The binder in this design run covers a patch of its target, a polymerase nucleotidyl transferase domain-containing protein from Pseudomonadota, where a helix displays several phenylalanines beside acidic residues and neighbouring strands. All structures and binding effects here are computed, and none has been measured.

Target sequence: MKKSAADLLNAHLATISEACERFDVQTLGLFGSGATGSFEPGSSDLDFLVTFKPEAARRAFDNFFGLSERLEEILGRKVDLVTAQSIRNPYLRREVEQSLVPVYAANTTEVVG

Starting binder, a 64-residue minibinder: RYERMVDVLVSFAKEQGPEEEAIEGFEEEAKKFAEELEKEEEDSEEAKKRFRETMKEEFEELQQ

In silico complex, binder last:
Amino acid sequence: MKKSAADLLNAHLATISEACERFDVQTLGLFGSGATGSFEPGSSDLDFLVTFKPEAARRAFDNFFGLSERLEEILGRKVDLVTAQSIRNPYLRREVEQSLVPVYAANTTEVVG
Amino acid sequence: RYERMVDVLVSFAKEQGPEEEAIEGFEEEAKKFAEELEKEEEDSEEAKKRFRETMKEEFEELQQ
């Protein structure tokens, strides 16, 4: 039995922030079971909503996979990244809207978690 | 699993401004490949690498 994924993210915030800078991330937010505190360390993937910087749109493909791979290395588990425009499932959209916890922002937005 | 990745890649393609017909073709090929990978029980790391490489080639063709 473990705490929310926010505790895991807090332990690695500097490294996560470096990865977000490297891969041109504008914002990163945690949602789903990790954000709600029902995190099961042995089985749960971590779900993140990502927005990449608009000036890096040509690199979005590579940044998406690079960020995913790096976050899995940092956090020791599988991660799923989605973008707002990619969400077609209304249940997923509602889950994101109801549970999103900010983790990183390239601007001065506070990191919550 | 690969279905979410297909949706993300399609969203990137839409941001680049290609025509809807080209995007639909890309999406169809990506979904077909994702289905093939999900049927394989091989480790997701190798399957994910193959998915990334295949999709990058098709994505770059879409971008011209």
């Amino acid at each position: 039995m473990k705490k929310s994924a926010a505790d895991l993210l807090n332990a690695h915030l500097a490294t996560i922030s470096e990865a977000c800078e490297r891969f041109d991330v504008q914002t990163l937010g945690l949602f789903g079971s990790g954000a709600t505190g029902s995190f099961e360390p042995g089985s749960s993937d971590l779900d993140f909503l990502v927005t990449f910087k608009p000036e890096a749109a040509r690199r979005a493909f590579d940044n998406f996979f690079g960020l995913s791979e790096r976050l899995e290395e940092i956090l020791g588990r599988k991660v799923d990244l989605v973008t707002a425009q990619s969400i077609r499932n209304p249940y997923l959209r509602r889950e994101v809207e109801q549970s999103l916890v900010p983790v990183y922002a390239a601007n001065t937005t506070e990191v919550v978690g | 699993r690969y279905e979410r990745m297909v949706d993300v890649l399609v969203s990137f393609a839409k941001e680049q401004g290609p025509e809807e017909e080209a995007i639909e073709g890309f999406e169809e090929e990506a979904k077909k490949f994702a289905e093939e990978l999900e049927k394989e029980e091989e480790d997701s790391e190798e399957a994910k690498k193959r998915f990334r490489e295949t999709m990058k080639e098709e994505f770059e063709e879409l971008q011209q």

The binder meets this surface mainly with helices 1 and 3. Each trial edits the binder and is compared with the reference, the best design so far.

## Trial 1: positions 5, 9 and 52

Q: Tryptophan goes in place of both Met5 and Arg52, and glutamine in place of Leu9. All three originals touch the target's Phe65, and Arg52 also forms a salt bridge with its Asp62. Is this a poorer predicted binder than the reference?

A: Yes, poorer. Trp52 lies against the target's Phe61, Phe64 and Phe65, but Trp5 only grazes its Asp80, and Gln9 keeps Phe61 alone. The added aromatic packing may not repay the lost salt bridge and helix 1 contacts.

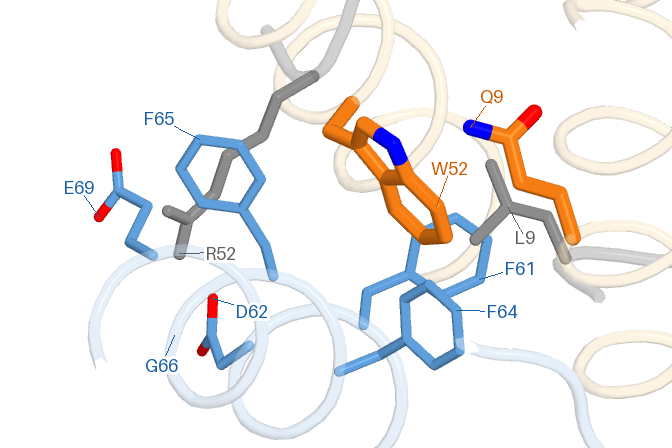
Trp52 and Gln9 near the target's Phe61, Asp62, Phe64 and Phe65, with old side chains gray, new ones orange and target residues blue. Only one of the repeated predictions is pictured each time, with dashes for its possible hydrogen bonds; the description keeps to bonds found in a majority of the models.

## Trial 2: positions 7, 9 and 55

Q: Asp7 touches the target's Ser86, Leu9 its Phe61 and Phe65, and Met55 its Phe61. What do glycine, valine and arginine in their respective places do to predicted affinity?

A: They reduce it sharply, and no reliable bound arrangement emerges. Glycine and valine both favor helices less, and arginine brings charge to an oily contact, so any could contribute.

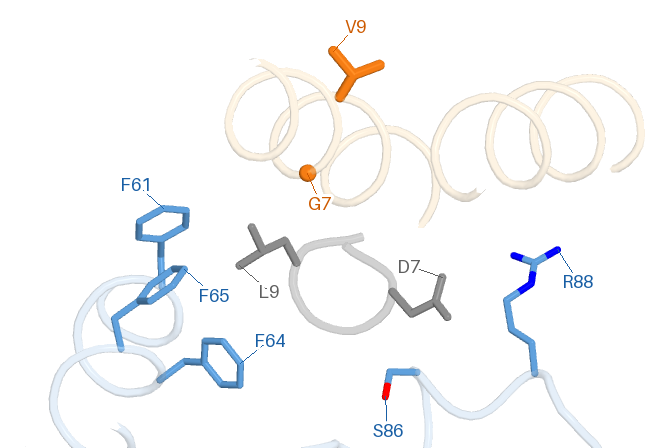
Val9 and Gly7, overlaid on the reference pose, with the target's Phe61, Phe65 and Ser86.

## Trial 3: position 5

Q: Met5 rests on the target's Phe64 and Phe65. Does asparagine in place of Met5 leave predicted binding unchanged?

A: No, it goes up, and this variant becomes the reference. Asn5 keeps the Phe64 contact. The binder's Arg52 gains a salt bridge with the target's Glu69, and its Glu45 no longer sits near the like-charged target Glu72, although its Lys48 loses a hydrogen bond to the target's Ser68. The shorter side chain may let the binder settle into a better charge match.

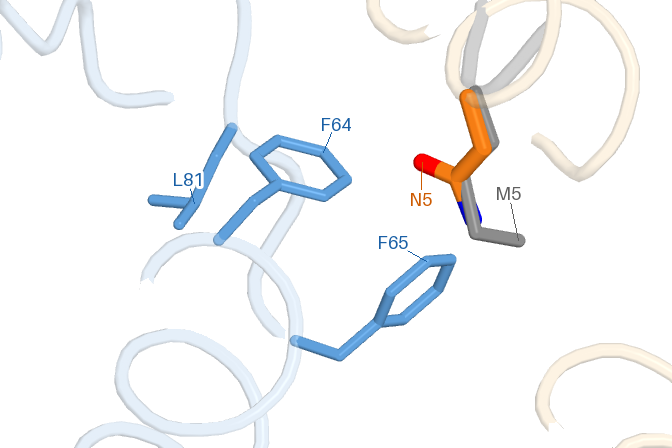
Asparagine in place of Met5, with the target's Phe64, Phe65 and Leu81.

## Trial 4: positions 7, 51 and 59

Q: Asp7 now skims the target's Ser86, while Phe51 and Phe59 meet its Phe65 and Phe61 respectively. Would glutamate in place of Asp7, methionine in place of Phe51 and tyrosine in place of Phe59 be a step backward?

A: Yes, predicted binding worsens greatly. Glu7 and Tyr59 keep the old contacts, but Met51 makes no lasting one. Losing that ring may matter, though other links vanish too, including the salt bridge from binder Glu27 to target Arg88.

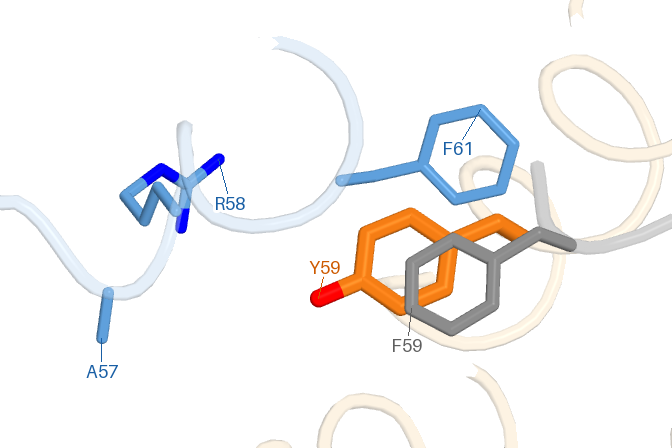
Tyrosine in place of Phe59, with the target's Ala57, Arg58 and Phe61.

## Trial 5: positions 9, 15 and 59

Q: Leu9 and Phe59 both press on the target's Phe61, and Glu15 brushes its Gln85. With lysine in place of Leu9, alanine in place of Glu15 and asparagine in place of Phe59, is the variant a poorer binder?

A: Yes, it is predicted to be far poorer, and its placement is uncertain. Polar side chains at 9 and 59 probably make poor cover for the target's phenylalanines.

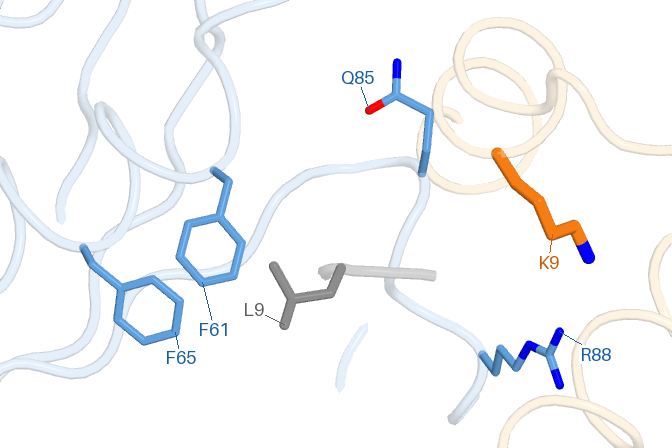
Lysine in place of Leu9, overlaid on the reference pose, with the target's Phe61 and Phe65.

## Trial 6: position 53

Q: Glu53, on helix 3, has no stable contact with the target. What does alanine in its place do to affinity?

A: It leaves predicted affinity about the same, and the edit is set aside. Ala53 also stays off the interface. The binder's Phe12 loses touch with the target's Phe61, apparently at little cost.

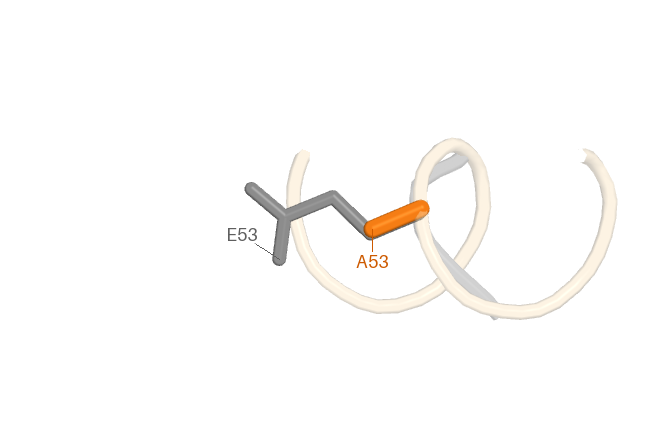
Alanine in place of Glu53, with no target residue near enough to draw.

## Trial 7: position 11

Q: Ser11 hydrogen-bonds to the target's Thr83 and sits against its Gln85 and Ser86. Does alanine in place of Ser11 leave binding unchanged?

A: Yes, essentially unchanged in the prediction, so the reference stays. Ala11 keeps the packing without the hydrogen bond. That bond may be worth little more than the bonds to water it replaces.

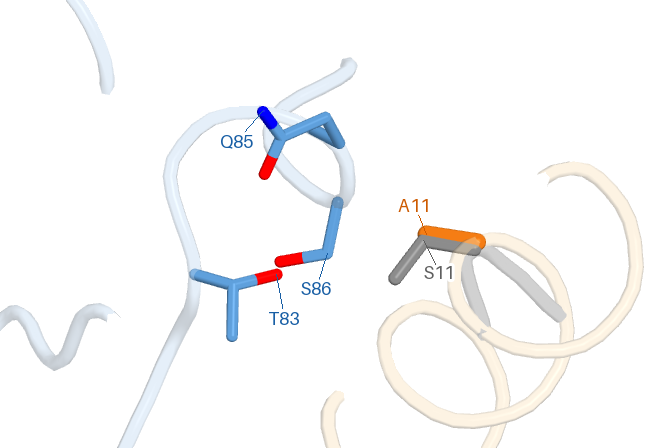
Alanine in place of Ser11, with the target's Thr83, Gln85 and Ser86.

## Trial 8: position 55

Q: Met55 lies against the target's Phe61. Would tryptophan in place of Met55 be a step backward?

A: Yes, modelled binding worsens. Trp55 hardly reaches Phe61. The binder's Arg1 gains a salt bridge with the target's Glu72, but those from binder Arg52 to target Asp62 and binder Glu27 to target Arg88 disappear. The bulky ring seems to shift the binder where flexible methionine fits.

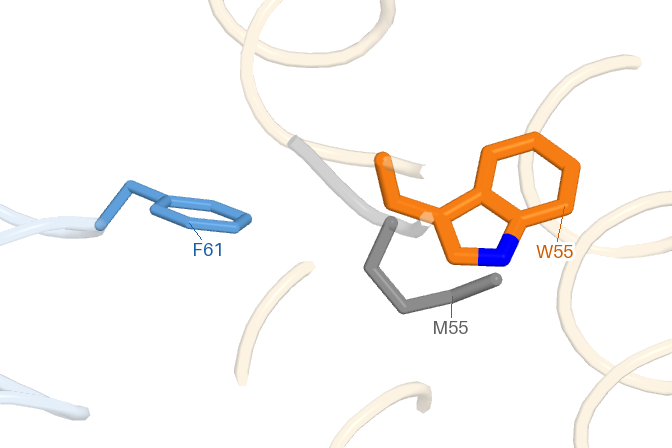
Tryptophan in place of Met55, beside the target's Phe61.

## Trial 9: positions 12, 15 and 59

Q: Phe12 nestles among the target's Phe52, Ala60, Phe61, Phe64 and Thr83; Glu15 grazes its Gln85, and Phe59 meets its Phe61. Do tryptophan in place of Phe12, tyrosine in place of Glu15 and leucine in place of Phe59 make a poorer binder?

A: Yes, a poorer one by prediction. Tyr15 and Leu59 keep the old contacts, while Trp12 loses the target's Phe52 and Thr83. Tryptophan may be too large for this pocket, though it is not tested alone.

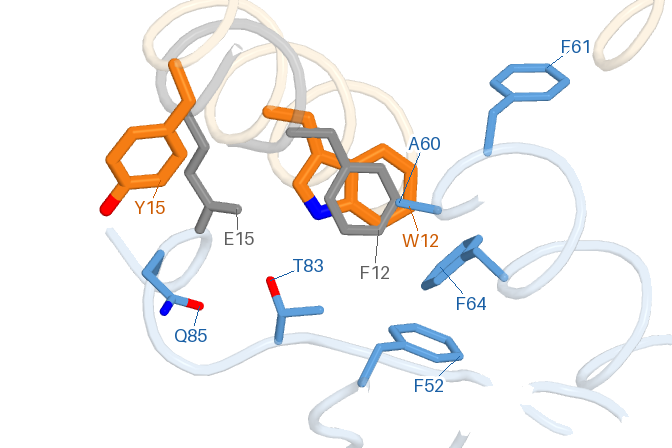
Trp12 and Tyr15, with the target's Phe52, Phe61, Phe64, Thr83 and Gln85.

## Trial 10: positions 7, 48 and 52

Q: Asp7 skims the target's Ser86, Lys48 pairs with its Glu72, and Arg52 with its Asp62 and Glu69. What do arginine in place of Asp7, proline in place of Lys48 and isoleucine in place of Arg52 do to affinity?

A: They reduce predicted affinity. Arg7 stays peripheral, Pro48 loses contact, and Ile52 keeps only the packing on the target's Phe61 and Phe65. The lost salt bridges are a likely cause, and proline may also distort helix 3.

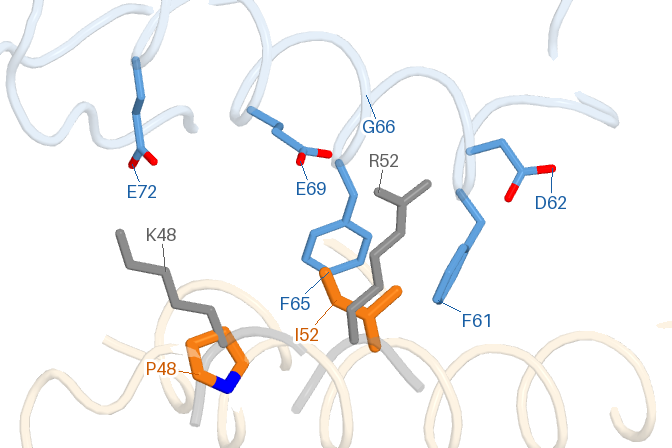
Ile52 and Pro48, with the target's Asp62, Phe65, Glu69 and Glu72.

## Trial 11: positions 1, 39 and 49

Q: Arg1 forms a salt bridge with the target's Asp80, while Lys39 and Lys49 make no steady contact. Do serine in place of Arg1 and arginine in place of both lysines leave binding unchanged?

A: No, predicted binding goes up, and all three edits enter the reference. Ser1 hydrogen-bonds to Asp80 through its backbone, and the new arginines stay off the target. The contacts do not clearly explain the gain.

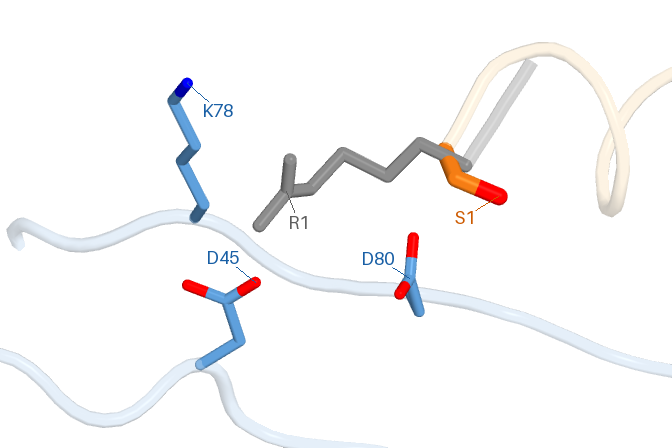
Serine in place of Arg1, with the target's Asp45, Lys78 and Asp80.

## Trial 12: positions 12, 56 and 59

Q: Phe12 fills the pocket by the target's Phe52 and Phe64. Lys56 and Phe59 touch its Phe61, and Lys56 also pairs with its Asp62. Would methionine in place of Phe12, isoleucine in place of Lys56 and lysine in place of Phe59 be a step backward?

A: Yes, a large predicted one, leaving no trustworthy pose. Removing two aromatic rings and Asp62's lysine partner together probably strips too much from the interface.

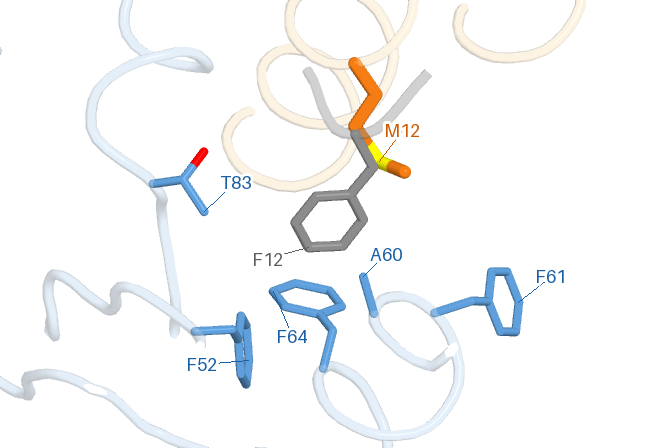
Methionine in place of Phe12, overlaid on the reference pose, with the target's Phe52, Phe61 and Phe64.

## Trial 13: positions 9, 16 and 56

Q: Leu9 covers the target's Phe61 and Phe65, Gln16 hydrogen-bonds to its Ala57 backbone, and Lys56 pairs with its Asp62. With lysine in place of Leu9 and arginine in place of both Gln16 and Lys56, is the variant a poorer binder?

A: Yes, far poorer in the model, with no dependable placement. Lys9, shared with trial 5, is the main suspect, since burying a charge against phenylalanines is costly.

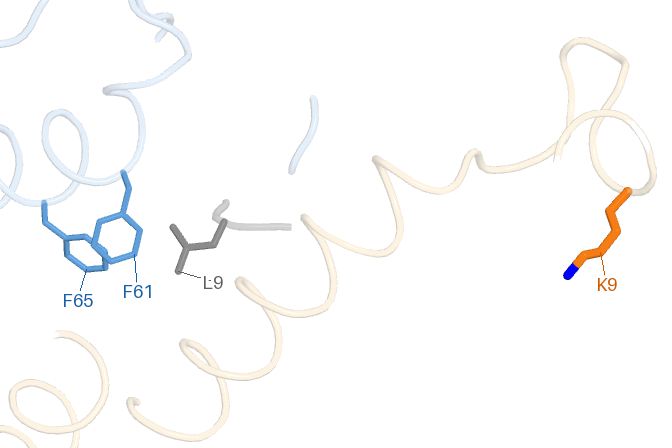
Lysine in place of Leu9, overlaid on the reference pose, beside the target's Phe61 and Phe65.

## Trial 14: positions 11, 28 and 53

Q: Ser11 still bonds to the target's Thr83, while Glu28 and Glu53 lie off the interface. What do alanine in place of both Ser11 and Glu53 and arginine in place of Glu28 do to affinity?

A: They raise predicted affinity, giving a new reference. Ala11 rests on the target's Gln85 and Ser86, and no new contact accounts for the gain. Each alanine was neutral alone on an earlier reference, so Arg28 or the combination may be responsible, perhaps through helix stability or overall charge.

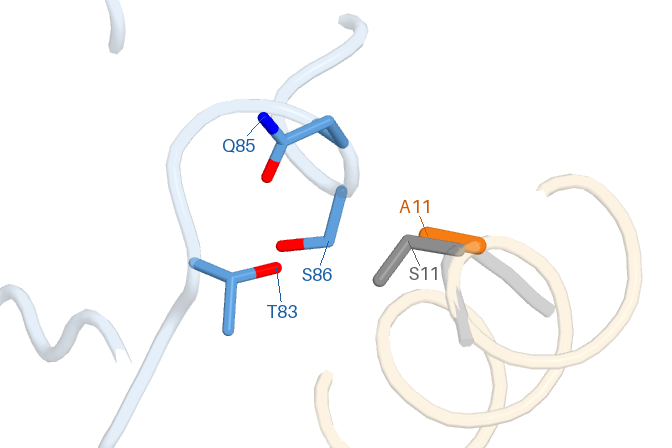
Alanine in place of Ser11, beside the target's Thr83, Gln85 and Ser86.

## Trial 15: positions 16, 22 and 36

Q: Gln16 now only brushes the target's Ala57, and Ala22 and Glu36 have no regular contact. Do leucine in place of Gln16 and lysine in place of both Ala22 and Glu36 leave binding unchanged?

A: Yes, predicted binding is about the same, and the reference stands. Leu16 makes the same faint contact and neither lysine engages the target, which suggests tolerant positions.

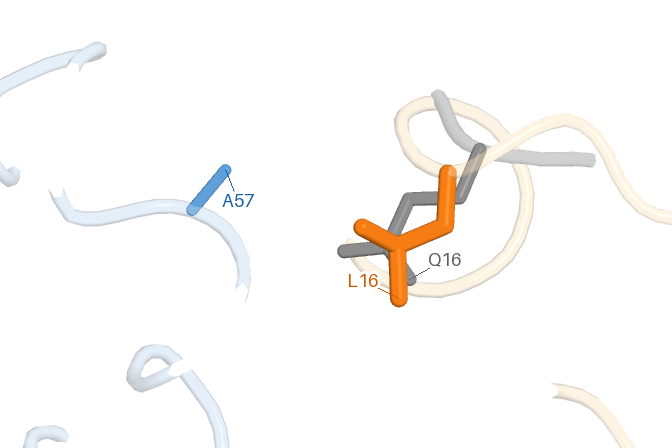
Leucine in place of Gln16, beside the target's Ala57.

## Trial 16: position 61

Q: The binder's Glu61, on helix 3, makes no lasting target contact. Would lysine in its place be a step backward?

A: No, the prediction is more like standing still, and the edit is not kept. Lys61 finds no partner either, so extra positive charge alone does not seem to help.

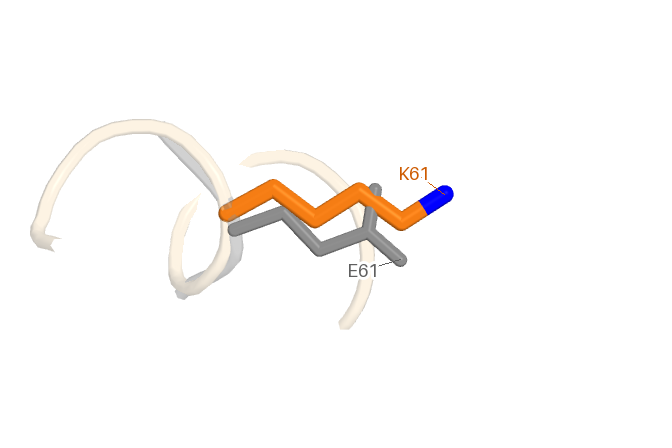
Lysine in place of Glu61, with no target residue within drawing range.

## Trial 17: positions 5, 9 and 52

Q: Asn5, Leu9 and Arg52 all touch the target's Phe65, and Arg52 also bridges its Asp62 and Glu69. Do threonine in place of Asn5, isoleucine in place of Leu9 and methionine in place of Arg52 make a poorer binder?

A: Yes, far poorer as predicted. Ile9 keeps leucine's contacts, but Thr5 and the binder's Phe51 lose the target's Phe65, and Met52 holds only that ring. Lost salt bridges probably contribute, as may two beta-branched residues in helix 1.

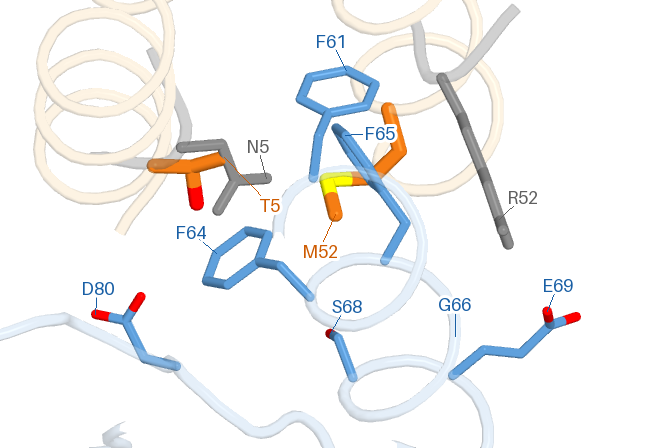
Met52 and Thr5, with the target's Asp62, Phe64, Phe65 and Glu69.

## What the target wants

The best design comes from trial 14 and carries Ser1, Asn5, Ala11, Arg28, Arg39, Arg49 and Ala53. It is predicted to bind far better than the start, with a confidently modelled interface.

Final sequence: SYERNVDVLVAFAKEQGPEEEAIEGFEREAKKFAEELEREEEDSEEAKRRFRATMKEEFEELQQ

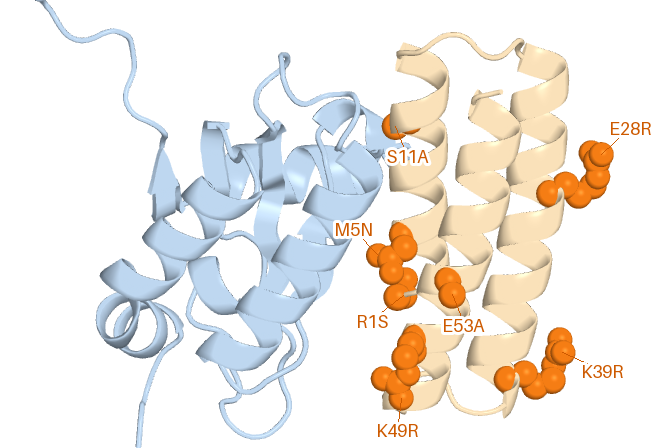
The final complex, with the target pale blue, the binder pale orange and changed side chains as orange spheres.

The predictions favor close-fitting hydrophobic cover for the target's Phe61, Phe64 and Phe65. The binder supplies it with Val8, Leu9 and Phe12 on helix 1, and Phe51, Met55 and Phe59 on helix 3. Asparagine is favored over methionine at 5, and a small serine or alanine serves at 11.

Around that core, the favored design pairs charges: binder Arg52 with target Asp62 and Glu69, Lys56 with Asp62, Lys48 with Glu72, and Arg4 with Asp47 and Asp80. The binder's Glu27 and Asp43 meet the target's Arg88 and Lys78.

The predictions disfavor tryptophan at 55 and, on evidence from combined edits only, replacing Leu9, Phe12 or Phe59, or removing the charge at 52. Positions away from the interface appear to allow the most freedom.